# Designing a minibinder for a PhzA/B-like protein

Our target was a PhzA/B-like protein from Streptomyces.

Target sequence: MTDTVDNPGPDTLKDIFTTSLKLLEEGDVEKWVALFAPDAVFEFVYAPPGFPTVIRGTEALRAQIGIMPQQLGVEFGEPVFHTATPDGLVVAEFTGDCTVRATGGRYRQDYISVVRFENGLITHFRDYWNPWLLMAAAGGETAWNEAVRALAG

Starting binder: GLTKRERAEKYLERLAEQVKAYRKAKKKSDDDDDDDEVEERARAVGDTASVAMIAPFFLGDQDLNRRFLKVVSQL

Predicted structure:
């Protein structure tokens, strides 16, 4: 049971989510992490092999997400909000024009994010995207799986 | 055996050497045999870079990521 759910109104929650996309585009990891509760849970729901699937807490989130803007450039489209509720649920659909910086590989990603807020902070973030597109732009599924094996020994 | 981080560092060191070799080969030649060497060295860079690029995500290691980006910026 949530202890206290005193969120700002749904329009403010939508604004916070939109700001989170801008912060990721800018690579401002510290401000992005500040949107989260300290014990927040972040999920890469369709994570490809070897990719983290669940990140718990803002320390781990800073470390993991801090890498993403350095390796992946994204220009996000404006989100379409399918849900934004007074009790803190936001569901947004949006696009990203993505570049894998090391290879120059480009792809267009479609995202759905299911986000829960408590007291104006994100407590749970489920991040849905097509992992095949990332793998293809990074060199393909075969190369991706070989890299996973190489690091495992 | 080696830890995942130690393996990642070995791949990064290998990548750095391969980038140097690629740049040297590209700089010295303009004939077909040297073009074949340049292509072969580019492929070796790509294969090693695939591992070195992904490793920071697996490890959550910002230092490895920064070092990887520095090496590939020389291409």
């Amino acid at each position: 049971m949530t202890d206290t759910v005193d969120n700002p109104g749904p329009d403010t929650l939508k604004d916070i989510f939109t700001t989170s996309l801008k912060l990721l585009e800018e690579g401002d990891v510290e401000k992005w992490v500040a949107l989260f509760a300290p014990d927040a849970v972040f999920e890469f729901v369709y994570a490809p092999p070897g990719f983290p699937t669940v990140i718990r807490g803002t320390e781990a989130l800073r470390a993991q997400i801090g890498i993403m803007p350095q390796q992946l450039g994204v220009e996000f489209g404006e989100p379409v909000f399918h849900t934004a509720t007074p009790d803190g649920l936001v569901v947004a659909e949006f696009t990203g024009d993505c570049t894998v910086r090391a290879t120059g590989g480009r792809y267009r990603q479609d995202y759905i994010s299911v986000v829960r807020f408590e007291n104006g902070l994100i407590t749970h973030f489920r991040d849905y995207w097509n992992p095949w597109l990332l793998m293809a732009a990074a060199g393909g599924e075969t190369a991706w799986n070989e890299a996973v094996r190489a690091l495992a020994g | 055996g080696l830890t995942k981080r130690e393996r990642a560092e070995k791949y990064l060191e290998r990548l750095a050497e391969q980038v140097k070799a690629y740049r040297k080969a590209k700089k010295k030649s303009d004939d077909d045999d040297d073009d074949d060497e340049v292509e072969e060295r580019a492929r070796a860079v790509g294969d090693t870079a695939s591992v070195a690029m992904i490793a920071p995500f697996f490890l959550g290691d910002q230092d490895l990521n920064r070092r990887f980006l520095k090496v590939v910026s020389q291409l």

The structures and binding effects I describe were all computed, not measured.

## Trial 1

We began with Pro56Ile, which one would expect to bind far more tightly than the starting design. The start had no reliable pose, whereas this variant settled with Ile56, in binder helix 2, just brushing target Ile67 and Gln71. Such light contact suggests that the real benefit was removing a helix-disrupting proline. This became the working design.

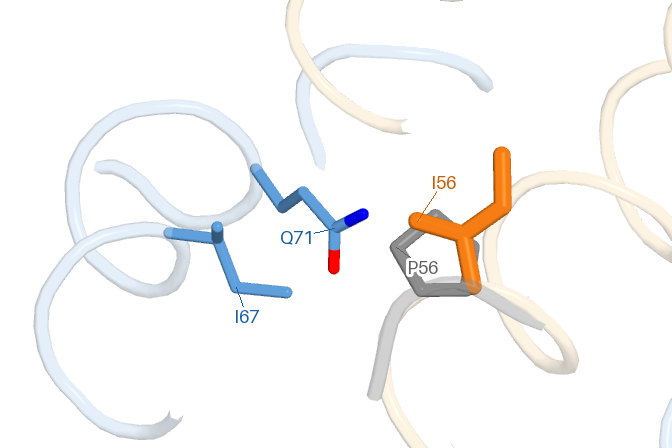
Pro56Ile beside target Ile67 and Gln71, with the old side chain gray, the new one orange and target residues blue. In every panel, a dashed line is a polar contact in that particular model; the text counts only contacts that most of the models share.

## Trial 2

Ile54Ala modified the same helix, and predicted affinity fell sharply. Ile54 had nestled against target Ala138, Ala143, Trp144 and Ala147; with alanine, no dependable pose emerged. A methyl group was probably too small to fill that hydrophobic patch. We kept isoleucine.

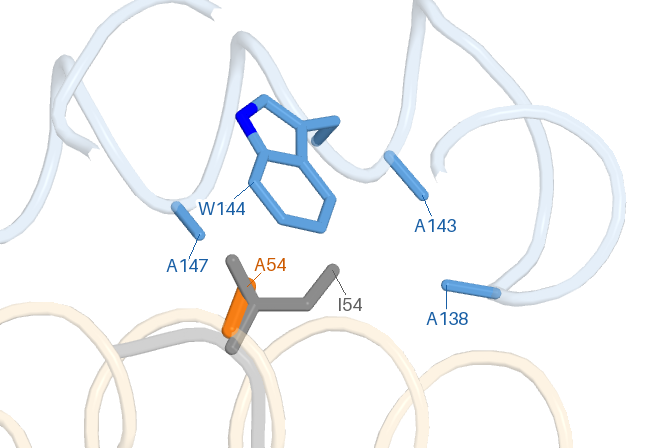
Ile54Ala with target Ala138, Ala143, Trp144 and Ala147.

## Trial 3

Honestly, Arg7Lys looked like a step backward in the predictions. From helix 1, arginine had lain against target Ala150, Leu151 and Gly153. Lysine held the first two but traded Gly153 for a hydrogen bond to the Ala152 backbone, apparently a poor exchange in this design. Arginine stayed.

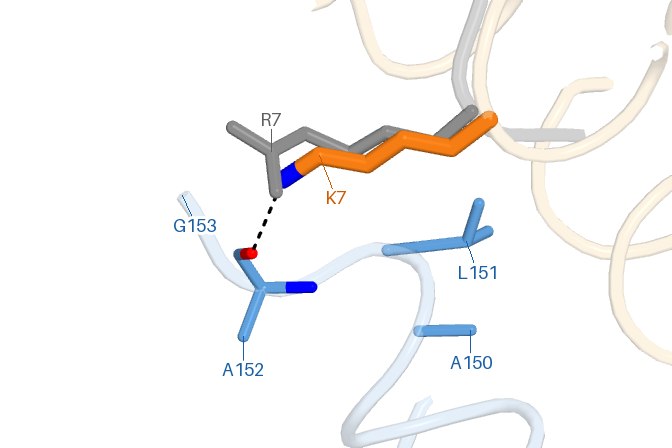
Arg7Lys with target Ala150, Leu151, Ala152 and Gly153.

## Trial 4

The computed affinity of Phe57Tyr, set against the working design, came out about even. In helix 2, both rings met target Phe51, Ile67, Met68 and Gln71, with a backbone hydrogen bond to Gln64. Tyrosine added packing against target Pro52 and Gln64, while binder Arg7 lost target Leu151. The hydroxyl seemed merely tolerated, and we kept phenylalanine.

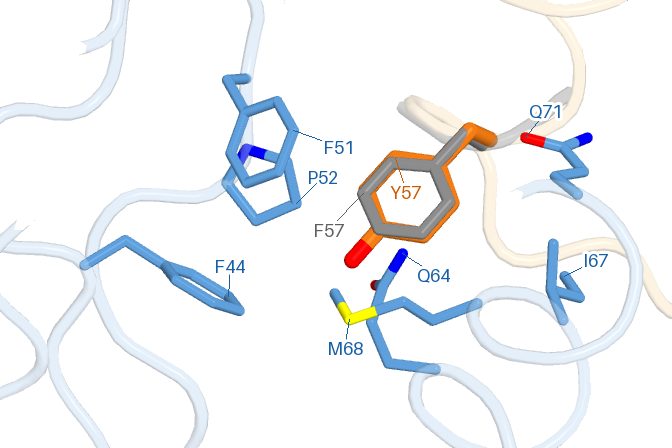
Phe57Tyr with target Phe51, Pro52, Gln64, Ile67, Met68 and Gln71.

## Trial 5

One would expect Met53Phe/Phe57Trp/Phe58Val/Phe68Trp to bind more weakly than the working design. In helix 2, Phe53 lost methionine's backbone hydrogen bond to target Gln71, and Trp57 gave up target Gln64, Ile67 and Met68 while reaching Leu134. The smaller Val58 lost target Trp144, Ala147 and Val148. In helix 3, Trp68 still met target Ala102. Thinner packing may explain the result, but we couldn't single out one substitution, and kept none.

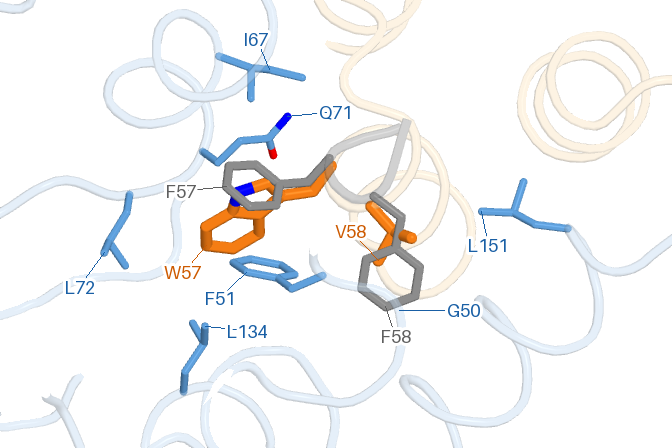
Phe58Val and Phe57Trp with target Gly50, Phe51, Ile67, Gln71, Leu134 and Leu151.

## Trial 6

With Lys4Leu/Leu59Phe/Asp61Asn/Asn65Gly, predicted affinity dropped steeply, and the pose became uncertain. Binder Lys4 and Leu59 had rested on target Leu151, and the loop residue Asp61 had grazed target Ile67. My suspect was glycine, which could loosen helix 3 and cannot supply Asn65's side-chain hydrogen bonding near target Gln70 and Gln71. That went untested alone, and we discarded the set.

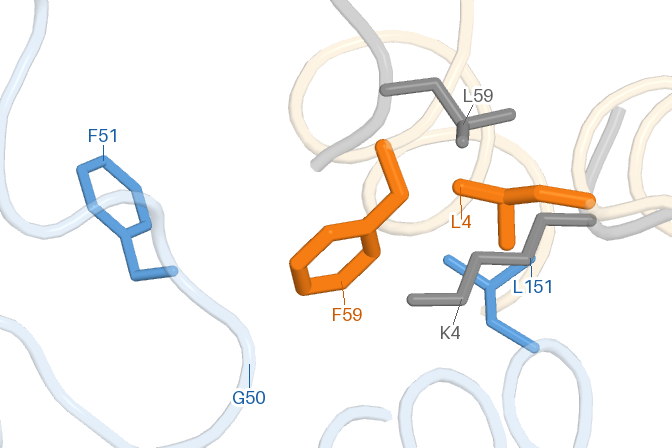
Leu59Phe and Lys4Leu, overlaid on the earlier design's pose, with target Gly50, Phe51 and Leu151.

## Trial 7

Phe58Ile looked like an improvement in the modelling. Isoleucine kept target Gly50, Phe51, Trp144 and Leu151 but let go of Ala147 and Val148. Elsewhere, binder Phe57 gained target Leu134, while binder Tyr11 and Met53 lost hydrogen bonds. So the contacts alone didn't explain the gain; perhaps the compact, branched shape sat more comfortably. We carried Ile58 forward.

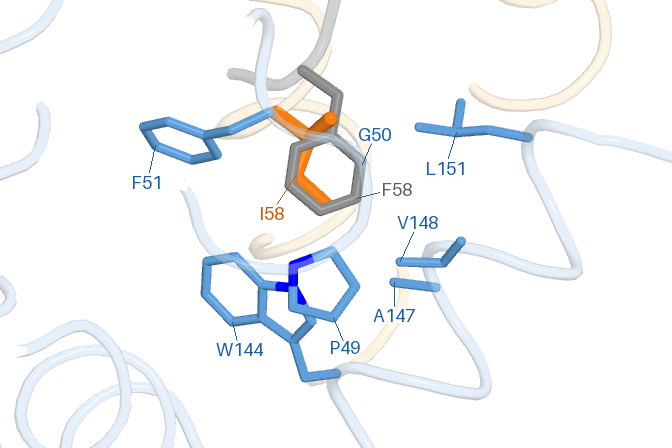
Phe58Ile with target Gly50, Phe51, Trp144, Ala147, Val148 and Leu151.

## Trial 8

The predicted affinity of Tyr11Val/Phe57Leu/Ile58Leu/Leu59Phe came out far behind. Val11, in helix 1, only skimmed target Ala150, where tyrosine had packed, and Leu57 lost target Leu134. Leu58 added target Val148, and Phe59 made glancing contact with target Leu151 instead of Gln64. Shrinking two aromatic side chains may have hurt, though these modest shifts hardly explained so large a drop. We kept none.

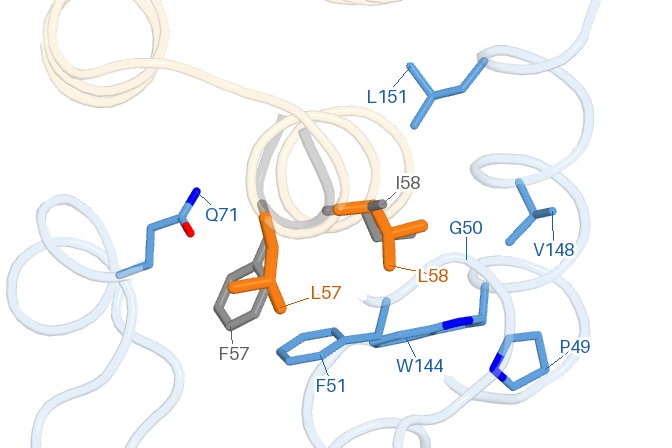
Ile58Leu and Phe57Leu with target Gly50, Phe51, Gln71, Trp144, Val148 and Leu151.

## Trial 9

One would expect Phe68Tyr to bind about as tightly as the working design. The helix 3 ring went from packing against target Ala102 to merely touching it, suggesting a peripheral contact with room for variation. Phenylalanine remained.

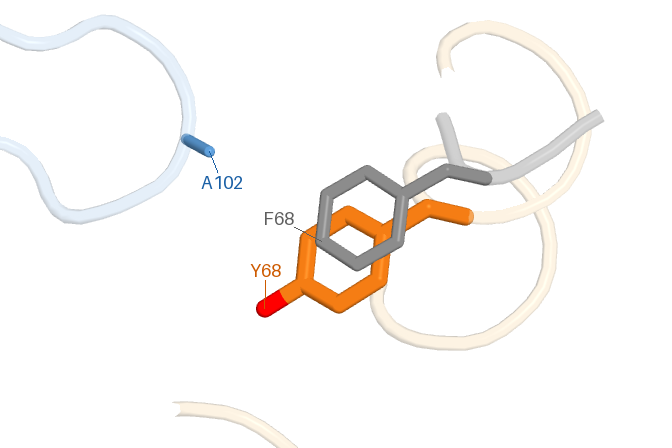
Phe68Tyr beside target Ala102.

## Trial 10

Phe57Leu/Ile58Val/Leu59Val/Phe68Ile came next, and computed affinity plunged, leaving no trustworthy pose. All four side chains shrank, including those at 57 and 58, which had shared target Phe51 and Trp144. Lost hydrophobic bulk, or valine's weak preference for helices, could have been responsible. We set the variant aside.

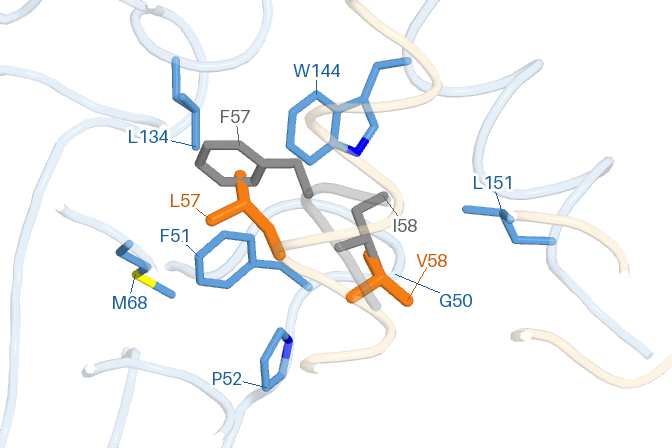
Ile58Val and Phe57Leu with target Gly50, Phe51, Met68, Leu134, Trp144 and Leu151.

## Trial 11

Frankly, Met53Gln/Ile58Val looked like a long step backward in the predictions. Methionine had spanned target Val100, Ala102 and Ala138; glutamine kept only Ala102. Val58 retained isoleucine's partners. That pointed toward a polar amide being unsuited to a greasy patch, although valine could also have filled its space less well. Neither was kept.

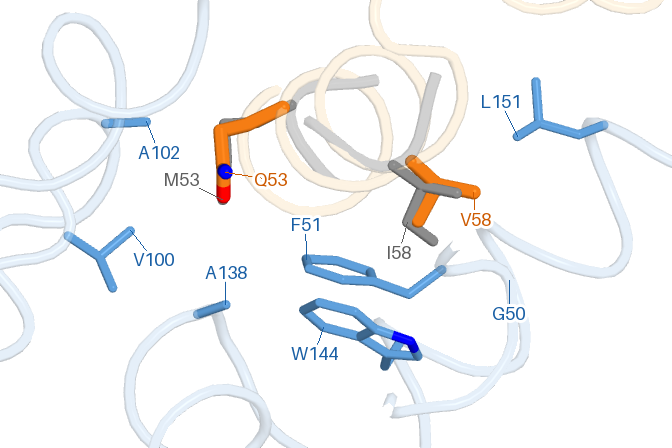
Ile58Val and Met53Gln with target Gly50, Phe51, Val100, Ala102, Ala138, Trp144 and Leu151.

## Trial 12

The modelled affinity of Ala49Leu/Phe57Met came out ahead. In helix 2, Leu49 lightly touched target Ala102 and Thr103, where alanine had no lasting contact. Met57 kept target Phe51, Gln71 and Trp144, lost Leu134, and gained a backbone hydrogen bond to Gln64. Binder Tyr11 and Ser50 also gained hydrogen bonds, to target Glu146 and the Ala138 backbone. Flexible methionine may have let the helix settle, but the credit belonged to the pair, and we kept both.

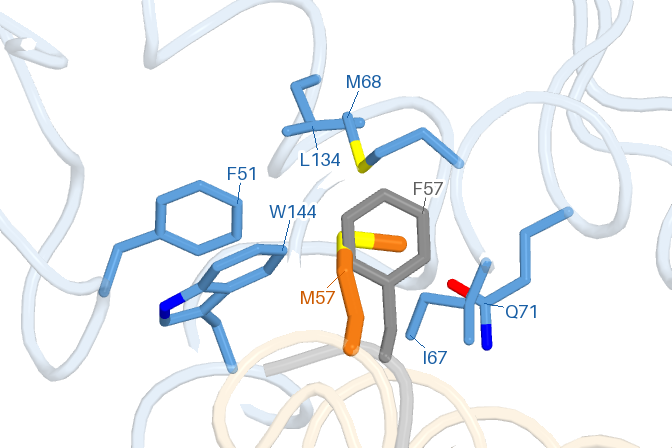
Phe57Met with target Phe51, Ile67, Met68, Gln71, Leu134 and Trp144.

## Trial 13

One would expect Lys4Pro/Leu49Ala/Met57Phe/Ile58Arg to bind far more weakly than the working design. No convincing pose survived. Two substitutions simply restored an earlier design that had docked, so suspicion fell on the others. Proline could disturb helix 1, where Lys4 had met target Leu151, and arginine brought charge to Ile58's nonpolar site among target Phe51, Trp144 and Leu151. We dropped all four.

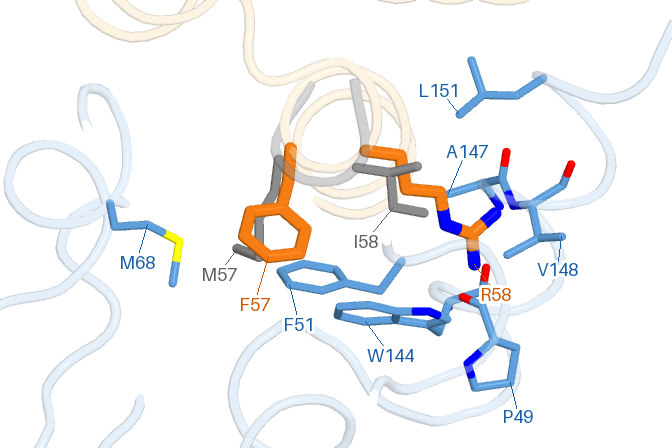
Met57Phe and Ile58Arg, overlaid on the earlier design's pose, with target Phe51, Met68, Trp144 and Leu151.

## Trial 14

Ile58Met changed just one side chain, and predicted affinity fell. Methionine reached target Ala147 and Val148 but lost Phe51, while binder Gln62 lost target Ile67. Recall that Phe58 had also reached those two residues and had also trailed isoleucine. Shape seemed to matter more than reach, so Ile58 stayed.

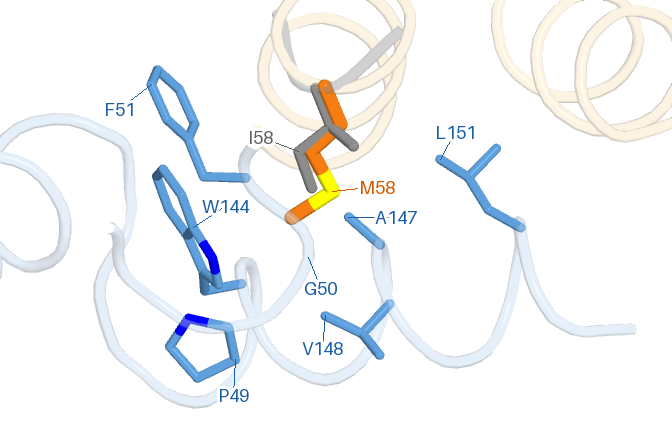
Ile58Met with target Gly50, Phe51, Trp144, Ala147, Val148 and Leu151.

## Trial 15

Ser50His/Ala55Met/Gln62His/Leu69Gln looked, by prediction, like a step forward. In helix 2, His50 replaced serine's hydrogen bond with packing against target Ala138 and Gly139, and Met55 extended alanine's contact with target Leu151 to Ala147 and Ala150.

In helix 3, Gln62 had touched target Ile67 and hydrogen-bonded to the target's Arg62 backbone. His62 instead lay along target Ala63, Gly66 and Ile67, hydrogen-bonding to the Ala63 backbone and Gln70. Gln69 turned leucine's packing against target Gln70 into a hydrogen bond to its backbone. Broader coverage and polar pairing plausibly helped, even though binder Ile58 lost target Trp144. We carried all four forward, without knowing their individual shares.

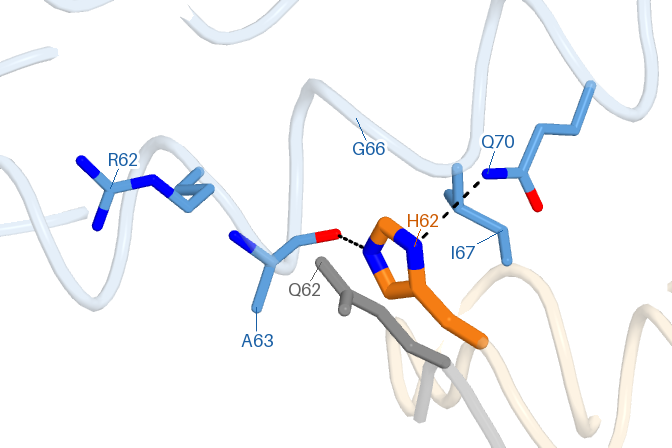
Gln62His with target Arg62, Ala63, Gly66, Ile67 and Gln70.

## Trial 16

The computed affinity of Arg7Met/Met53Ala/Met57Glu/Ile58Thr came out far behind, with no credible pose. Besides replacing Arg7 near the target's C-terminus, this variant stripped three hydrophobic side chains from helix 2. Alanine probably couldn't bridge target Val100 and Ala138, while glutamate and threonine brought charge and polarity toward target Phe51. None was retained.

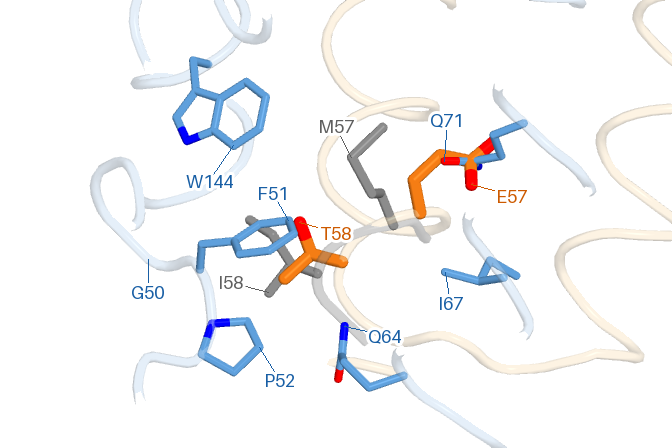
Met57Glu and Ile58Thr, overlaid on the earlier design's pose, with target Gly50, Phe51, Gln64, Ile67, Gln71 and Trp144.

## Trial 17

One would expect Lys4Arg to bind roughly as well as the working design. Both helix 1 side chains leaned on target Leu151, presumably through their similar aliphatic stems. We kept lysine.

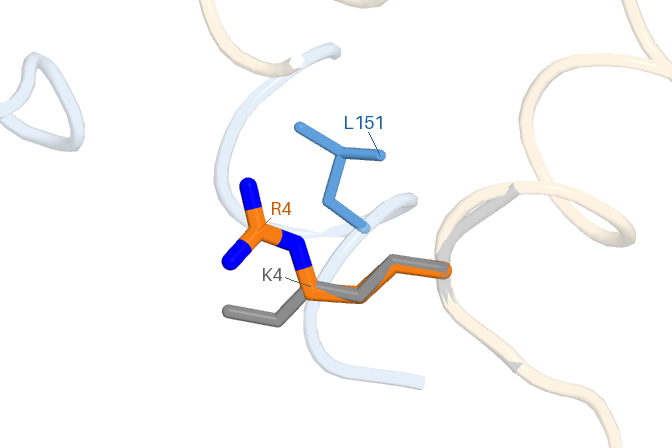
Lys4Arg beside target Leu151.

## Trial 18

We returned to Arg7Lys, and predicted affinity held about steady. Lysine again lost target Gly153, this time packing against Leu151 and hydrogen-bonding to its backbone. The contacts didn't clearly show why a substitution that had hurt in trial 3 was now neutral; the surrounding design evidently mattered. Arginine stayed.

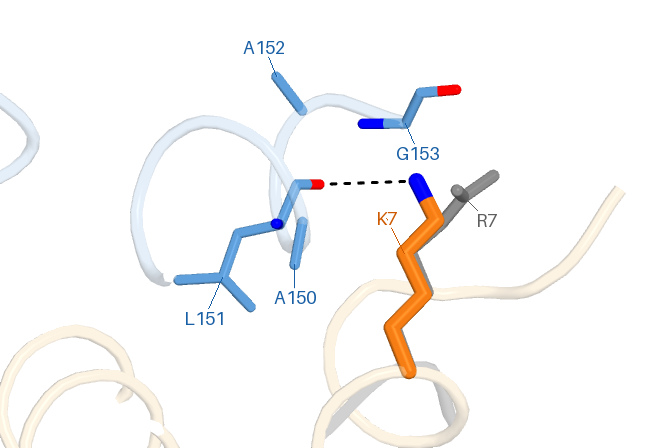
Arg7Lys with target Ala150, Leu151, Ala152 and Gly153.

## What this target wants

The best design came from trial 15 and carried Ala49Leu/Ser50His/Ala55Met/Pro56Ile/Phe57Met/Phe58Ile/Gln62His/Leu69Gln. It had a confidently modelled interface and was predicted to bind far better than the start.

Final binder: GLTKRERAEKYLERLAEQVKAYRKAKKKSDDDDDDDEVEERARAVGDTLHVAMIMIMILGDHDLNRRFQKVVSQL

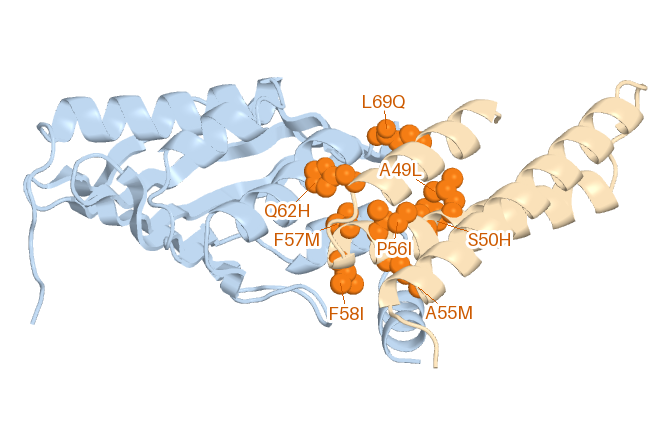
The final complex, with the target pale blue, the binder pale orange and side chains that differ from the start as orange spheres.

So what did the predictions favor? Above all, an unbroken binder helix 2 with a hydrophobic face. That meant Ile54 against target Ala138 and Trp144, Met53 across target Val100 and Ala138, and Met55 beside target Ala147 and Leu151. Around target Phe51, they favored branched isoleucine at binder position 58 and methionine at 57, though methionine's gain came together with Leu49.

At the edges, they favored hydrogen-bonding side chains: binder His62, Asn65 and Gln69 near target Gln70 and Gln71, and binder Tyr11 at target Glu146. These were never tested singly. Binder positions 4 and 68 tolerated conservative swaps, and position 7 did so in one design of the two tried.

The clearest things to avoid were proline at binder position 56 and alanine at 54. Combinations that put small, polar or charged side chains at 53, 57 or 58 also fared poorly in the predictions, and simply reaching more target residues was no guarantee of a better design.